Scientist: The site on this target, a death-on-curing family toxin from a Chloroflexota type II toxin-antitoxin system, mixes exposed hydrophobic side chains with charged ones. A binder has to cover the greasy surface without stranding polar groups away from water.

The target sequence is: MSDDPIHYLTPGEIYAAAEEAIGEPMLARELHLVRAAAARPMLFAFGTEAYPTLMEKAAAIMHSVAAHHLFWDGNKRAATRATILFLEKNGYKPTWDAEAIYTFVLEIAQDKHDVPEIAEWLTEHTAPIDAG

The starting minibinder, 68 residues long, is: SIILTFLVFTLFSKRESIRQAGTKGLTEMYDADPDVIDKDVIDVLREARDKYPSPDLIRLVAKAEAHN

Modelled complex:
Amino acid sequence: MSDDPIHYLTPGEIYAAAEEAIGEPMLARELHLVRAAAARPMLFAFGTEAYPTLMEKAAAIMHSVAAHHLFWDGNKRAATRATILFLEKNGYKPTWDAEAIYTFVLEIAQDKHDVPEIAEWLTEHTAPIDAG
Amino acid sequence: SIILTFLVFTLFSKRESIRQAGTKGLTEMYDADPDVIDKDVIDVLREARDKYPSPDLIRLVAKAEAHN
Repeated sequence: MSDDPIHYLTPGEIYAAAEEAIGEPMLARELHLVRAAAARPMLFAFGTEAYPTLMEKAAAIMHSVAAHHLFWDGNKRAATRATILFLEKNGYKPTWDAEAIYTFVLEIAQDKHDVPEIAEWLTEHTAPIDAG
Repeated sequence: SIILTFLVFTLFSKRESIRQAGTKGLTEMYDADPDVIDKDVIDVLREARDKYPSPDLIRLVAKAEAHN
């Protein structure tokens, strides 16, 4: 249902996604960076949501982890895994291949994409889990 | 601090031994200086306690809540 509540990631879930992606404990740079990444999809500005759609919320997470360097290492893989976790909790699965996501997340880390561009890419590279 | 942040997030590891080491380290830091665990840290510790409860973590959170 398009009006179902959105399942947001917590700071612990962002961390757990990163640990799973790397296969070992991760070293976050600052507690507030992880907390901020978790909070960003819920941000309001001027009385309205800054990221109103599911894909914009997913993009905000992906951008925060990949471009804001939450961890000392592994941010690209962590961003990919956290984004997948968020999307799957909300009924979407990736349709991208490994080369497509590797190239795209590297570009995000290089500041080549902002949130609206990432949201557009995610819309084109995901599908509803129940679309079958 | 880097050490505090690291220990807090080890509480979310799927491996119990890592979570236990983190709880022990945080307890030692708290006992040395209770002010290191402020309200923002407590928010994350509550999440960890709810996901992976243990007697030592439950006790640590309760002590930190009472101090703050």

How do they meet?

Colleague: All structures and binding changes here are computed predictions, not measurements. The binder's first helix lies against the target's loop around L27 and helical residues including Y15 and L31. Its third helix reaches the target's R35 and T10. Each mutant is compared with the parent, meaning the best design so far.

Scientist: What happens with F6K, F12K and V44D together?

Colleague: Predicted binding is greatly reduced. In the parent, F6 and F12 of the first helix rest against the target, F6 on M26 and L27 and F12 on G12, while V44 in the third helix meets target R35. The mutant has no reliable placement. Burying charges where nonpolar side chains sat is probably costly, though no single replacement can be blamed.

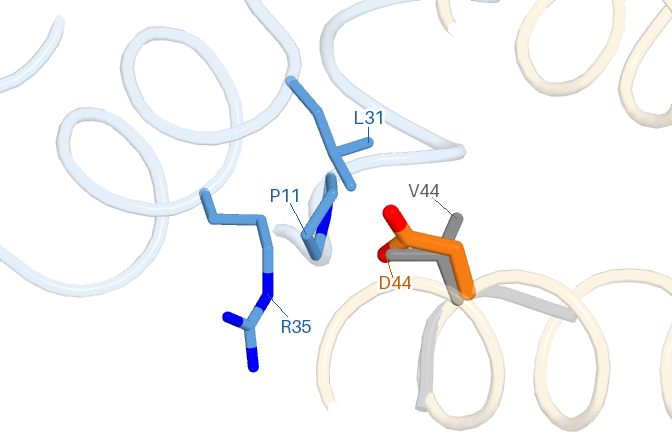
V44D overlaid on the parent's pose near target P11, L31 and R35, with the old side chain gray, the new one orange and target residues blue. Dashes in these pictures mark polar contacts in a single prediction; the description keeps to bonds found in a majority of the models.

Scientist: And V8E with D40S?

Colleague: That is a much poorer predicted binder, with no dependable bound arrangement. Binder V8, in the first helix, only grazes target L31, and D40, in the third, forms a salt bridge with target R35. Serine cannot supply that charge, and glutamate puts an acid beside a hydrophobic surface. Either could be responsible.

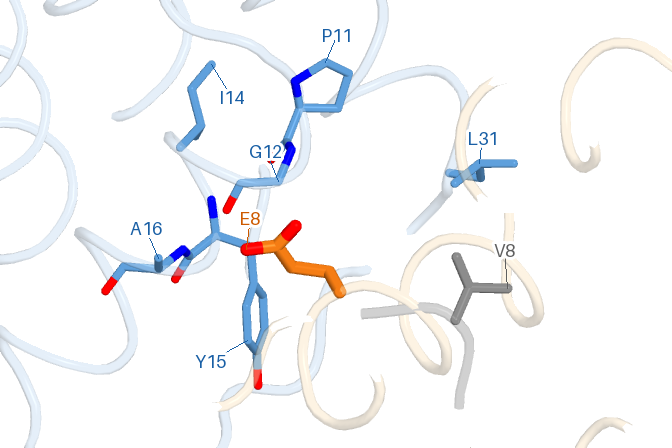
V8E overlaid on the parent's pose, with target residues including P11, Y15 and L31.

Scientist: What does V44L do alone?

Colleague: Predicted binding is improved, and this mutant becomes the parent. Valine touches only R35 on the target, whereas leucine keeps that contact and also reaches P11 and L31. The longer nonpolar side chain seems to fill space that valine leaves open.

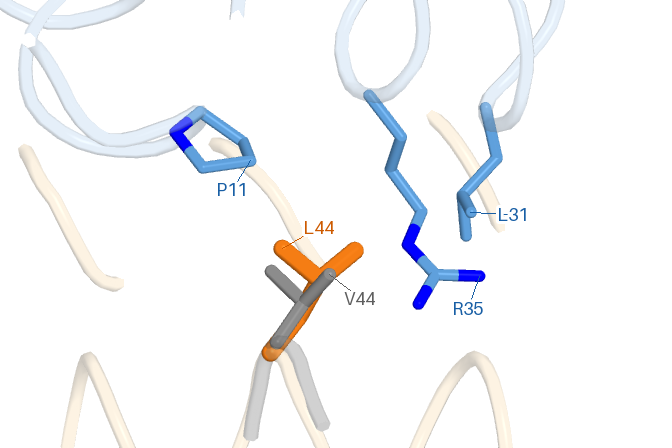
V44L beside target P11, L31 and R35.

Scientist: How does F9P with L44T compare?

Colleague: It is a far poorer predicted binder, and its position on the target is uncertain. Binder F9, in the first helix, nestles among target P11, Y15, A28, L31 and V34. Proline removes the aromatic ring and may distort the helix, while the shorter, more polar threonine probably gives up leucine's reach to target P11 and L31.

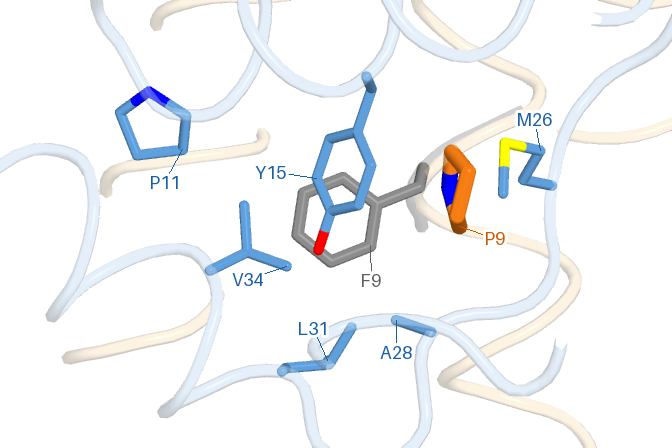
F9P among target P11, Y15, M26, A28, L31 and V34.

Scientist: What about D43N, in the third helix?

Colleague: Predicted binding is reduced. The binder's aspartate forms a salt bridge with target R35, but asparagine makes no lasting contact. Since the two side chains are nearly the same size, the negative charge is probably what matters.

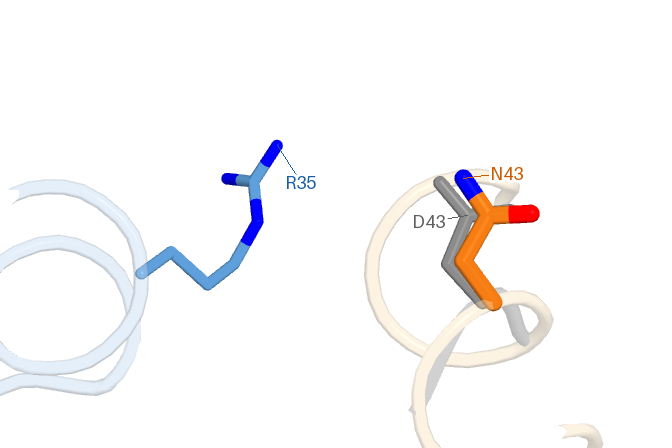
D43N beside target R35.

Scientist: Suppose I2L, R15H and E47M are combined.

Colleague: Predicted binding is sharply reduced, and no convincing complex emerges. In the parent, I2 in the first helix touches target L27, and loop residue R15 hydrogen bonds to the backbone of target G23. E47, in the third helix, lies against target T10 and hydrogen bonds to it and to the G12 backbone. Methionine is a poor substitute for such an acceptor, although the other replacements may contribute.

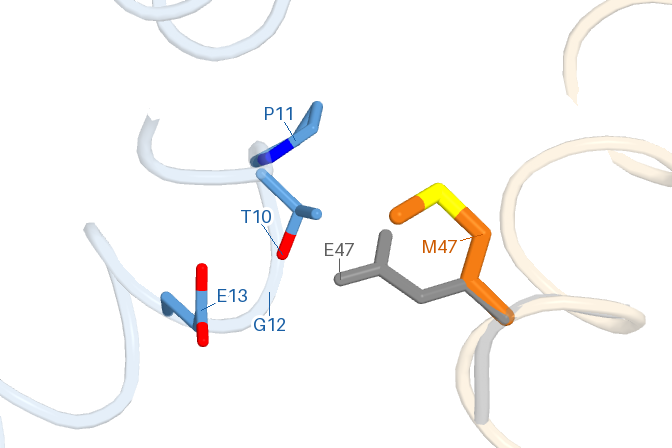
E47M overlaid on the parent's pose near target T10, P11, G12 and E13.

Scientist: And I2R with R15K?

Colleague: This is a better predicted binder, so both replacements join V44L in the parent. Binder position 2 trades its contact with target L27 for one with W72, while K15 only brushes target G23, without the earlier hydrogen bond. Arginine often lies favorably against a tryptophan ring, which might explain the gain, but neither replacement is seen alone.

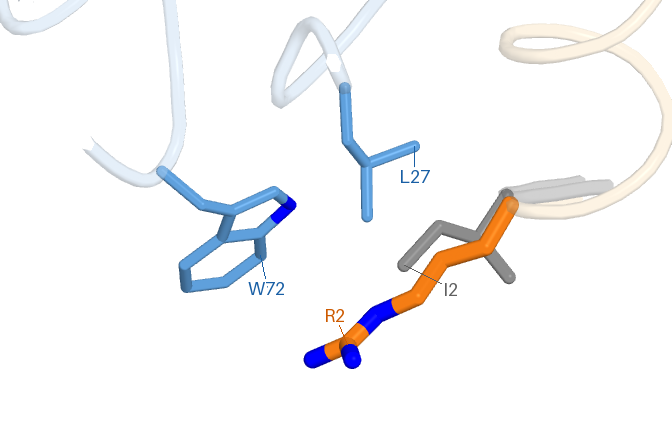
I2R with target L27 and W72.

Scientist: What comes of F6Y, D40P and D43S?

Colleague: The mutant is a much poorer predicted binder and cannot be placed with confidence. The parent's F6 now covers target P25, M26 and L27, and tyrosine brings a hydroxyl to that nonpolar patch. Both acids that pair with target R35 also disappear, and proline may strain the third helix. The loss is at least consistent with D43N.

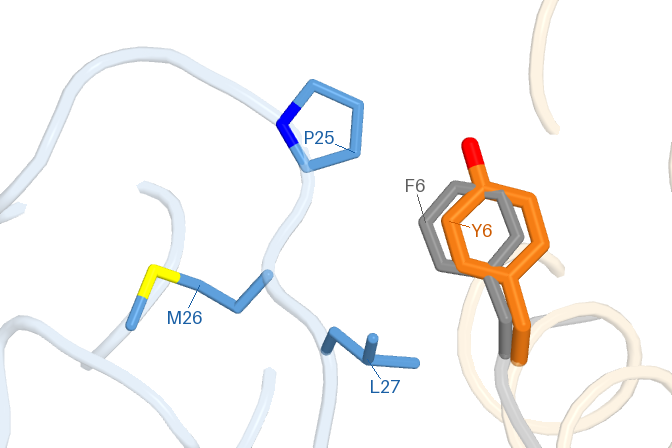
F6Y beside target P25, M26 and L27.

Scientist: What about R59K?

Colleague: Predicted binding is essentially unchanged, and the parent keeps arginine. Neither side chain at this position in the binder's fourth helix holds a contact with the target, and the positive charge is preserved.

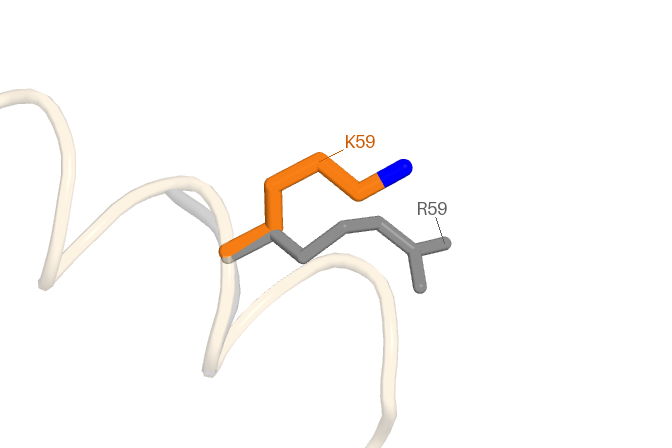
R59K, with no target residue close enough to be drawn.

Scientist: How does E47D fare?

Colleague: Predicted binding is greatly reduced, leaving no trustworthy bound structure. Aspartate keeps the charge but is one methylene shorter. The likely reading is that the binder needs glutamate's length to hydrogen bond with target T10 and the G12 backbone. Such bonds have tight distance requirements, and a backbone group cannot easily move to meet a shorter partner.

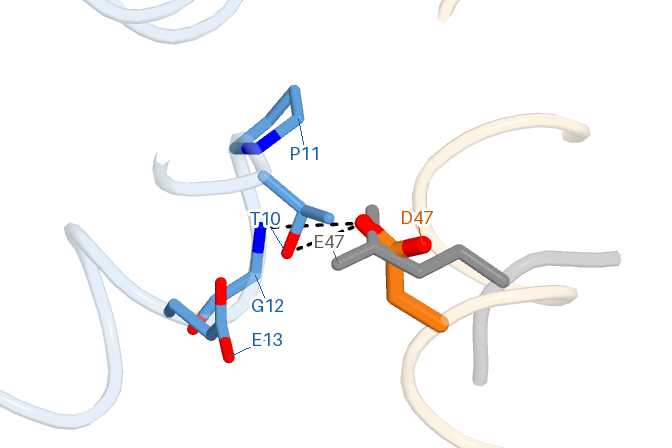
E47D near target T10, P11, G12 and E13.

Scientist: And F9Y together with F12R?

Colleague: They give a far poorer predicted binder whose docking is unresolved. The parent's F9 sits against target Y15, A28, L31 and V34, where an added hydroxyl may lack room or a partner. Arginine replaces the binder's flat ring over target G12 with a flexible, charged chain. Their effects cannot be separated.

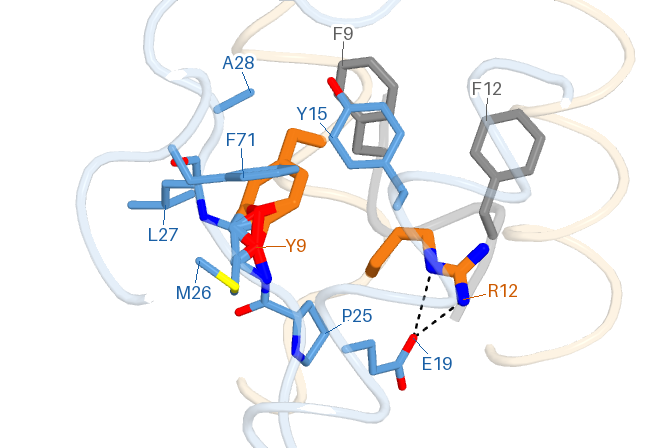
F9Y and F12R, with target residues including Y15, E19, M26 and A28.

Scientist: What if F9L, L44M and E47L come together?

Colleague: Predicted binding is strongly reduced, with no settled orientation on the target. Binder positions 9 and 44 stay hydrophobic but change shape around target L31. Leucine at 47 cannot make glutamate's hydrogen bonds to target T10 and G12, a plausible contributor given E47D.

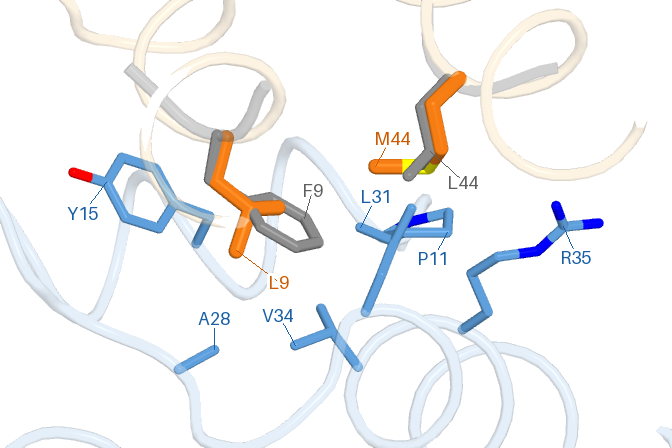
F9L and L44M among target P11, Y15, A28, L31, V34 and R35.

Scientist: What about G22S and Y30H in the second helix, plus K39A in the third?

Colleague: That mutant is a far better predicted binder, and all three replacements pass into the parent. None of these positions makes a persistent target contact before or after, so the contacts do not explain the gain. An effect on the binder's own fold is conceivable, since serine and alanine generally suit helices better than the residues they replace, but that is conjecture.

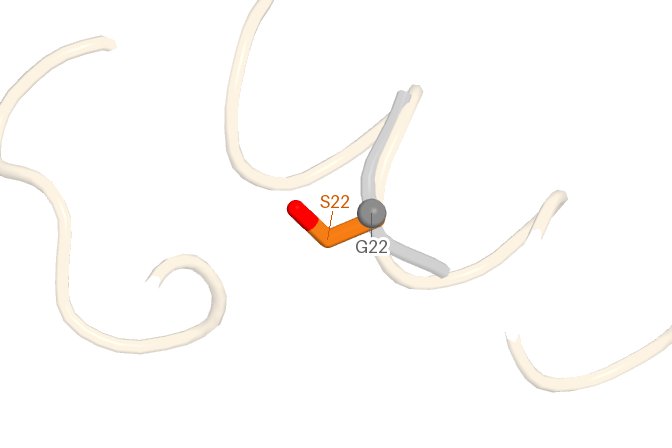
G22S, with no target residue near enough to appear.

Scientist: And S1N with R46Q?

Colleague: Predicted binding stays about the same, so neither is kept. Position 1 is at the binder's tip and 46 is in its third helix. Neither engages the target steadily with either side chain, which probably accounts for the indifference.

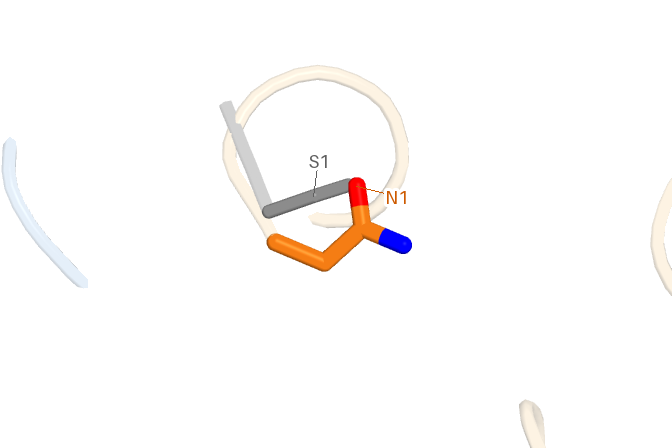
S1N, with no target residue within drawing range.

Scientist: What do F6P, F12L and E47R do?

Colleague: They make a much poorer predicted binder with no credible placement. The binder loses the rings that cover the target's P25 to L27 stretch and G12, and proline may bend its first helix. Arginine at 47 also offers hydrogen bond donors where the target's G12 backbone presumably needs an acceptor.

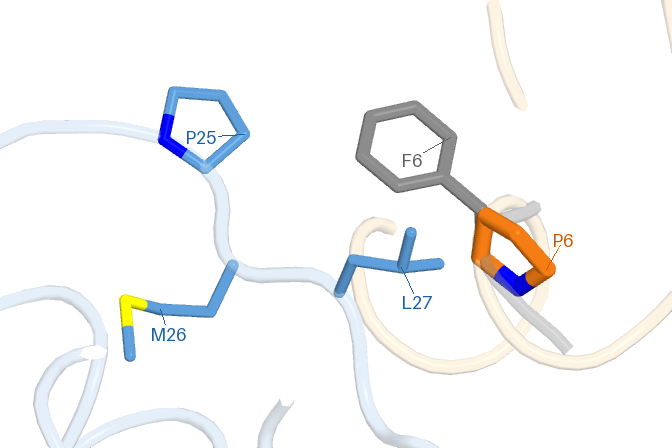
F6P overlaid on the parent's pose beside target P25, M26 and L27.

Scientist: How about F12V, S13P and D40P?

Colleague: Predicted binding is heavily reduced, and the bound geometry is uncertain. Valine offers less surface to target G12. Proline removes the hydroxyl of binder loop residue S13, which hydrogen bonds to target E19, and the other proline removes a salt bridge to target R35. Both lost contacts and backbone strain could be involved.

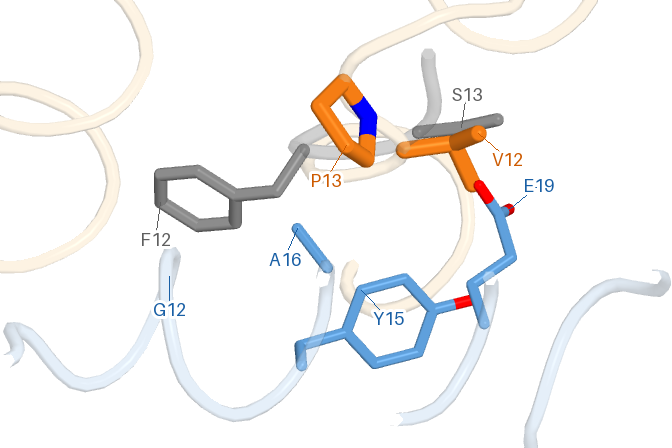
F12V and S13P overlaid on the parent's pose near target G12, Y15, A16 and E19.

Scientist: What does F9L do by itself?

Colleague: It gives a poorer predicted binder. Leucine still touches target Y15, L31 and V34 but loses P11 and A28, which phenylalanine reaches in this parent. A new backbone hydrogen bond between binder D40 and target R35 does not compensate. The pocket appears to prefer the broader ring. The larger drop when F9L accompanies L44M and E47L suggests that those add harm, although the parent differs.

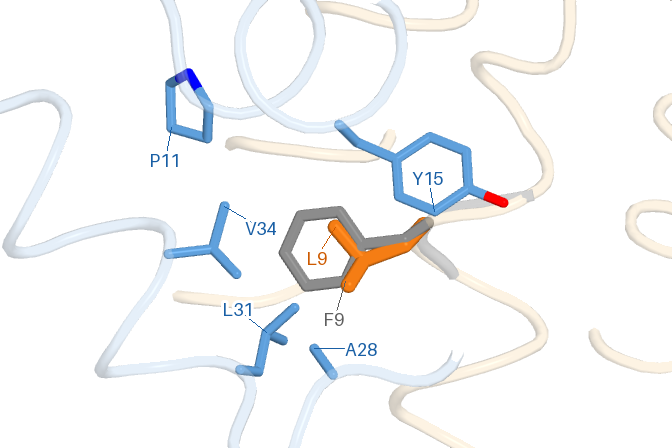
F9L among target P11, Y15, A28, L31 and V34.

Scientist: And F6L, F12L and L44K?

Colleague: Predicted binding is greatly reduced, with no well-defined complex. The leucines probably cover the target's P25 to L27 loop and G12 less fully than the rings do. Lysine brings a positive charge to the binder position that meets target P11, L31 and R35, risking both burial and repulsion.

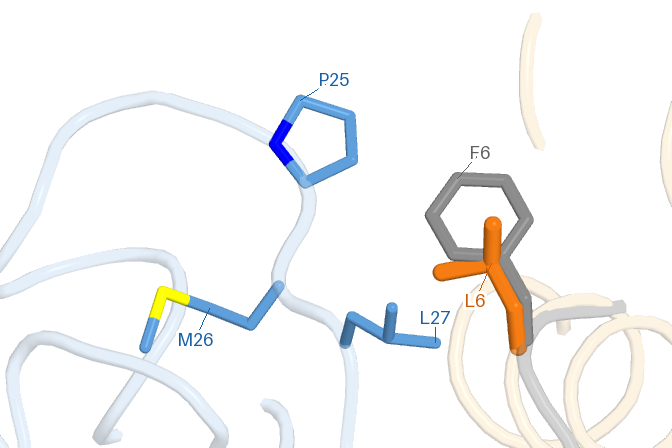
F6L overlaid on the parent's pose near target P25, M26 and L27.

Scientist: Which design comes out best overall?

Colleague: The one carrying I2R, R15K, G22S, Y30H, K39A and V44L. It is a far better predicted binder than the start, and its interface is modelled with confidence.

Its sequence is: SRILTFLVFTLFSKKESIRQASTKGLTEMHDADPDVIDADVIDLLREARDKYPSPDLIRLVAKAEAHN

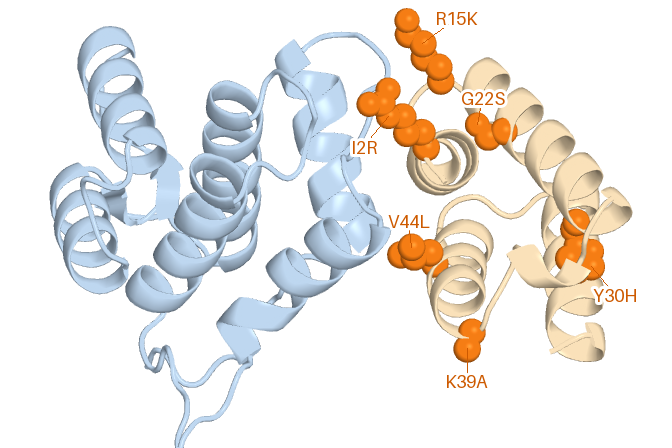
The whole final complex, with the target pale blue, the binder pale orange and side chains that differ from the start as orange spheres.

Scientist: So what does this target want from a binder?

Colleague: The predictions favor a hydrophobic center with accurately placed acids beside it. Single replacements give the clearest evidence. They support phenylalanine at binder position 9 for the pocket around target Y15 and L31, leucine at 44 to reach target P11 and L31, a negative charge at 43 for target R35, and full-length glutamate at 47 for target T10 and the G12 backbone.

Binder F6 on the target's P25 to L27 loop, F12 over target G12 and D40 against target R35 also look worth keeping, though they change only in combinations. At the rim, binder R2 meets target W72, S13 and the K14 backbone hydrogen bond to target E19, and K14 pairs with target E20.

The predictions disfavor mutants that put charges on the hydrophobic contacts, introduce prolines at the interface, or shorten or neutralize the contacting acids. They also favor the binder's S22, H30 and A39 as a group, so positions outside the interface deserve attention too.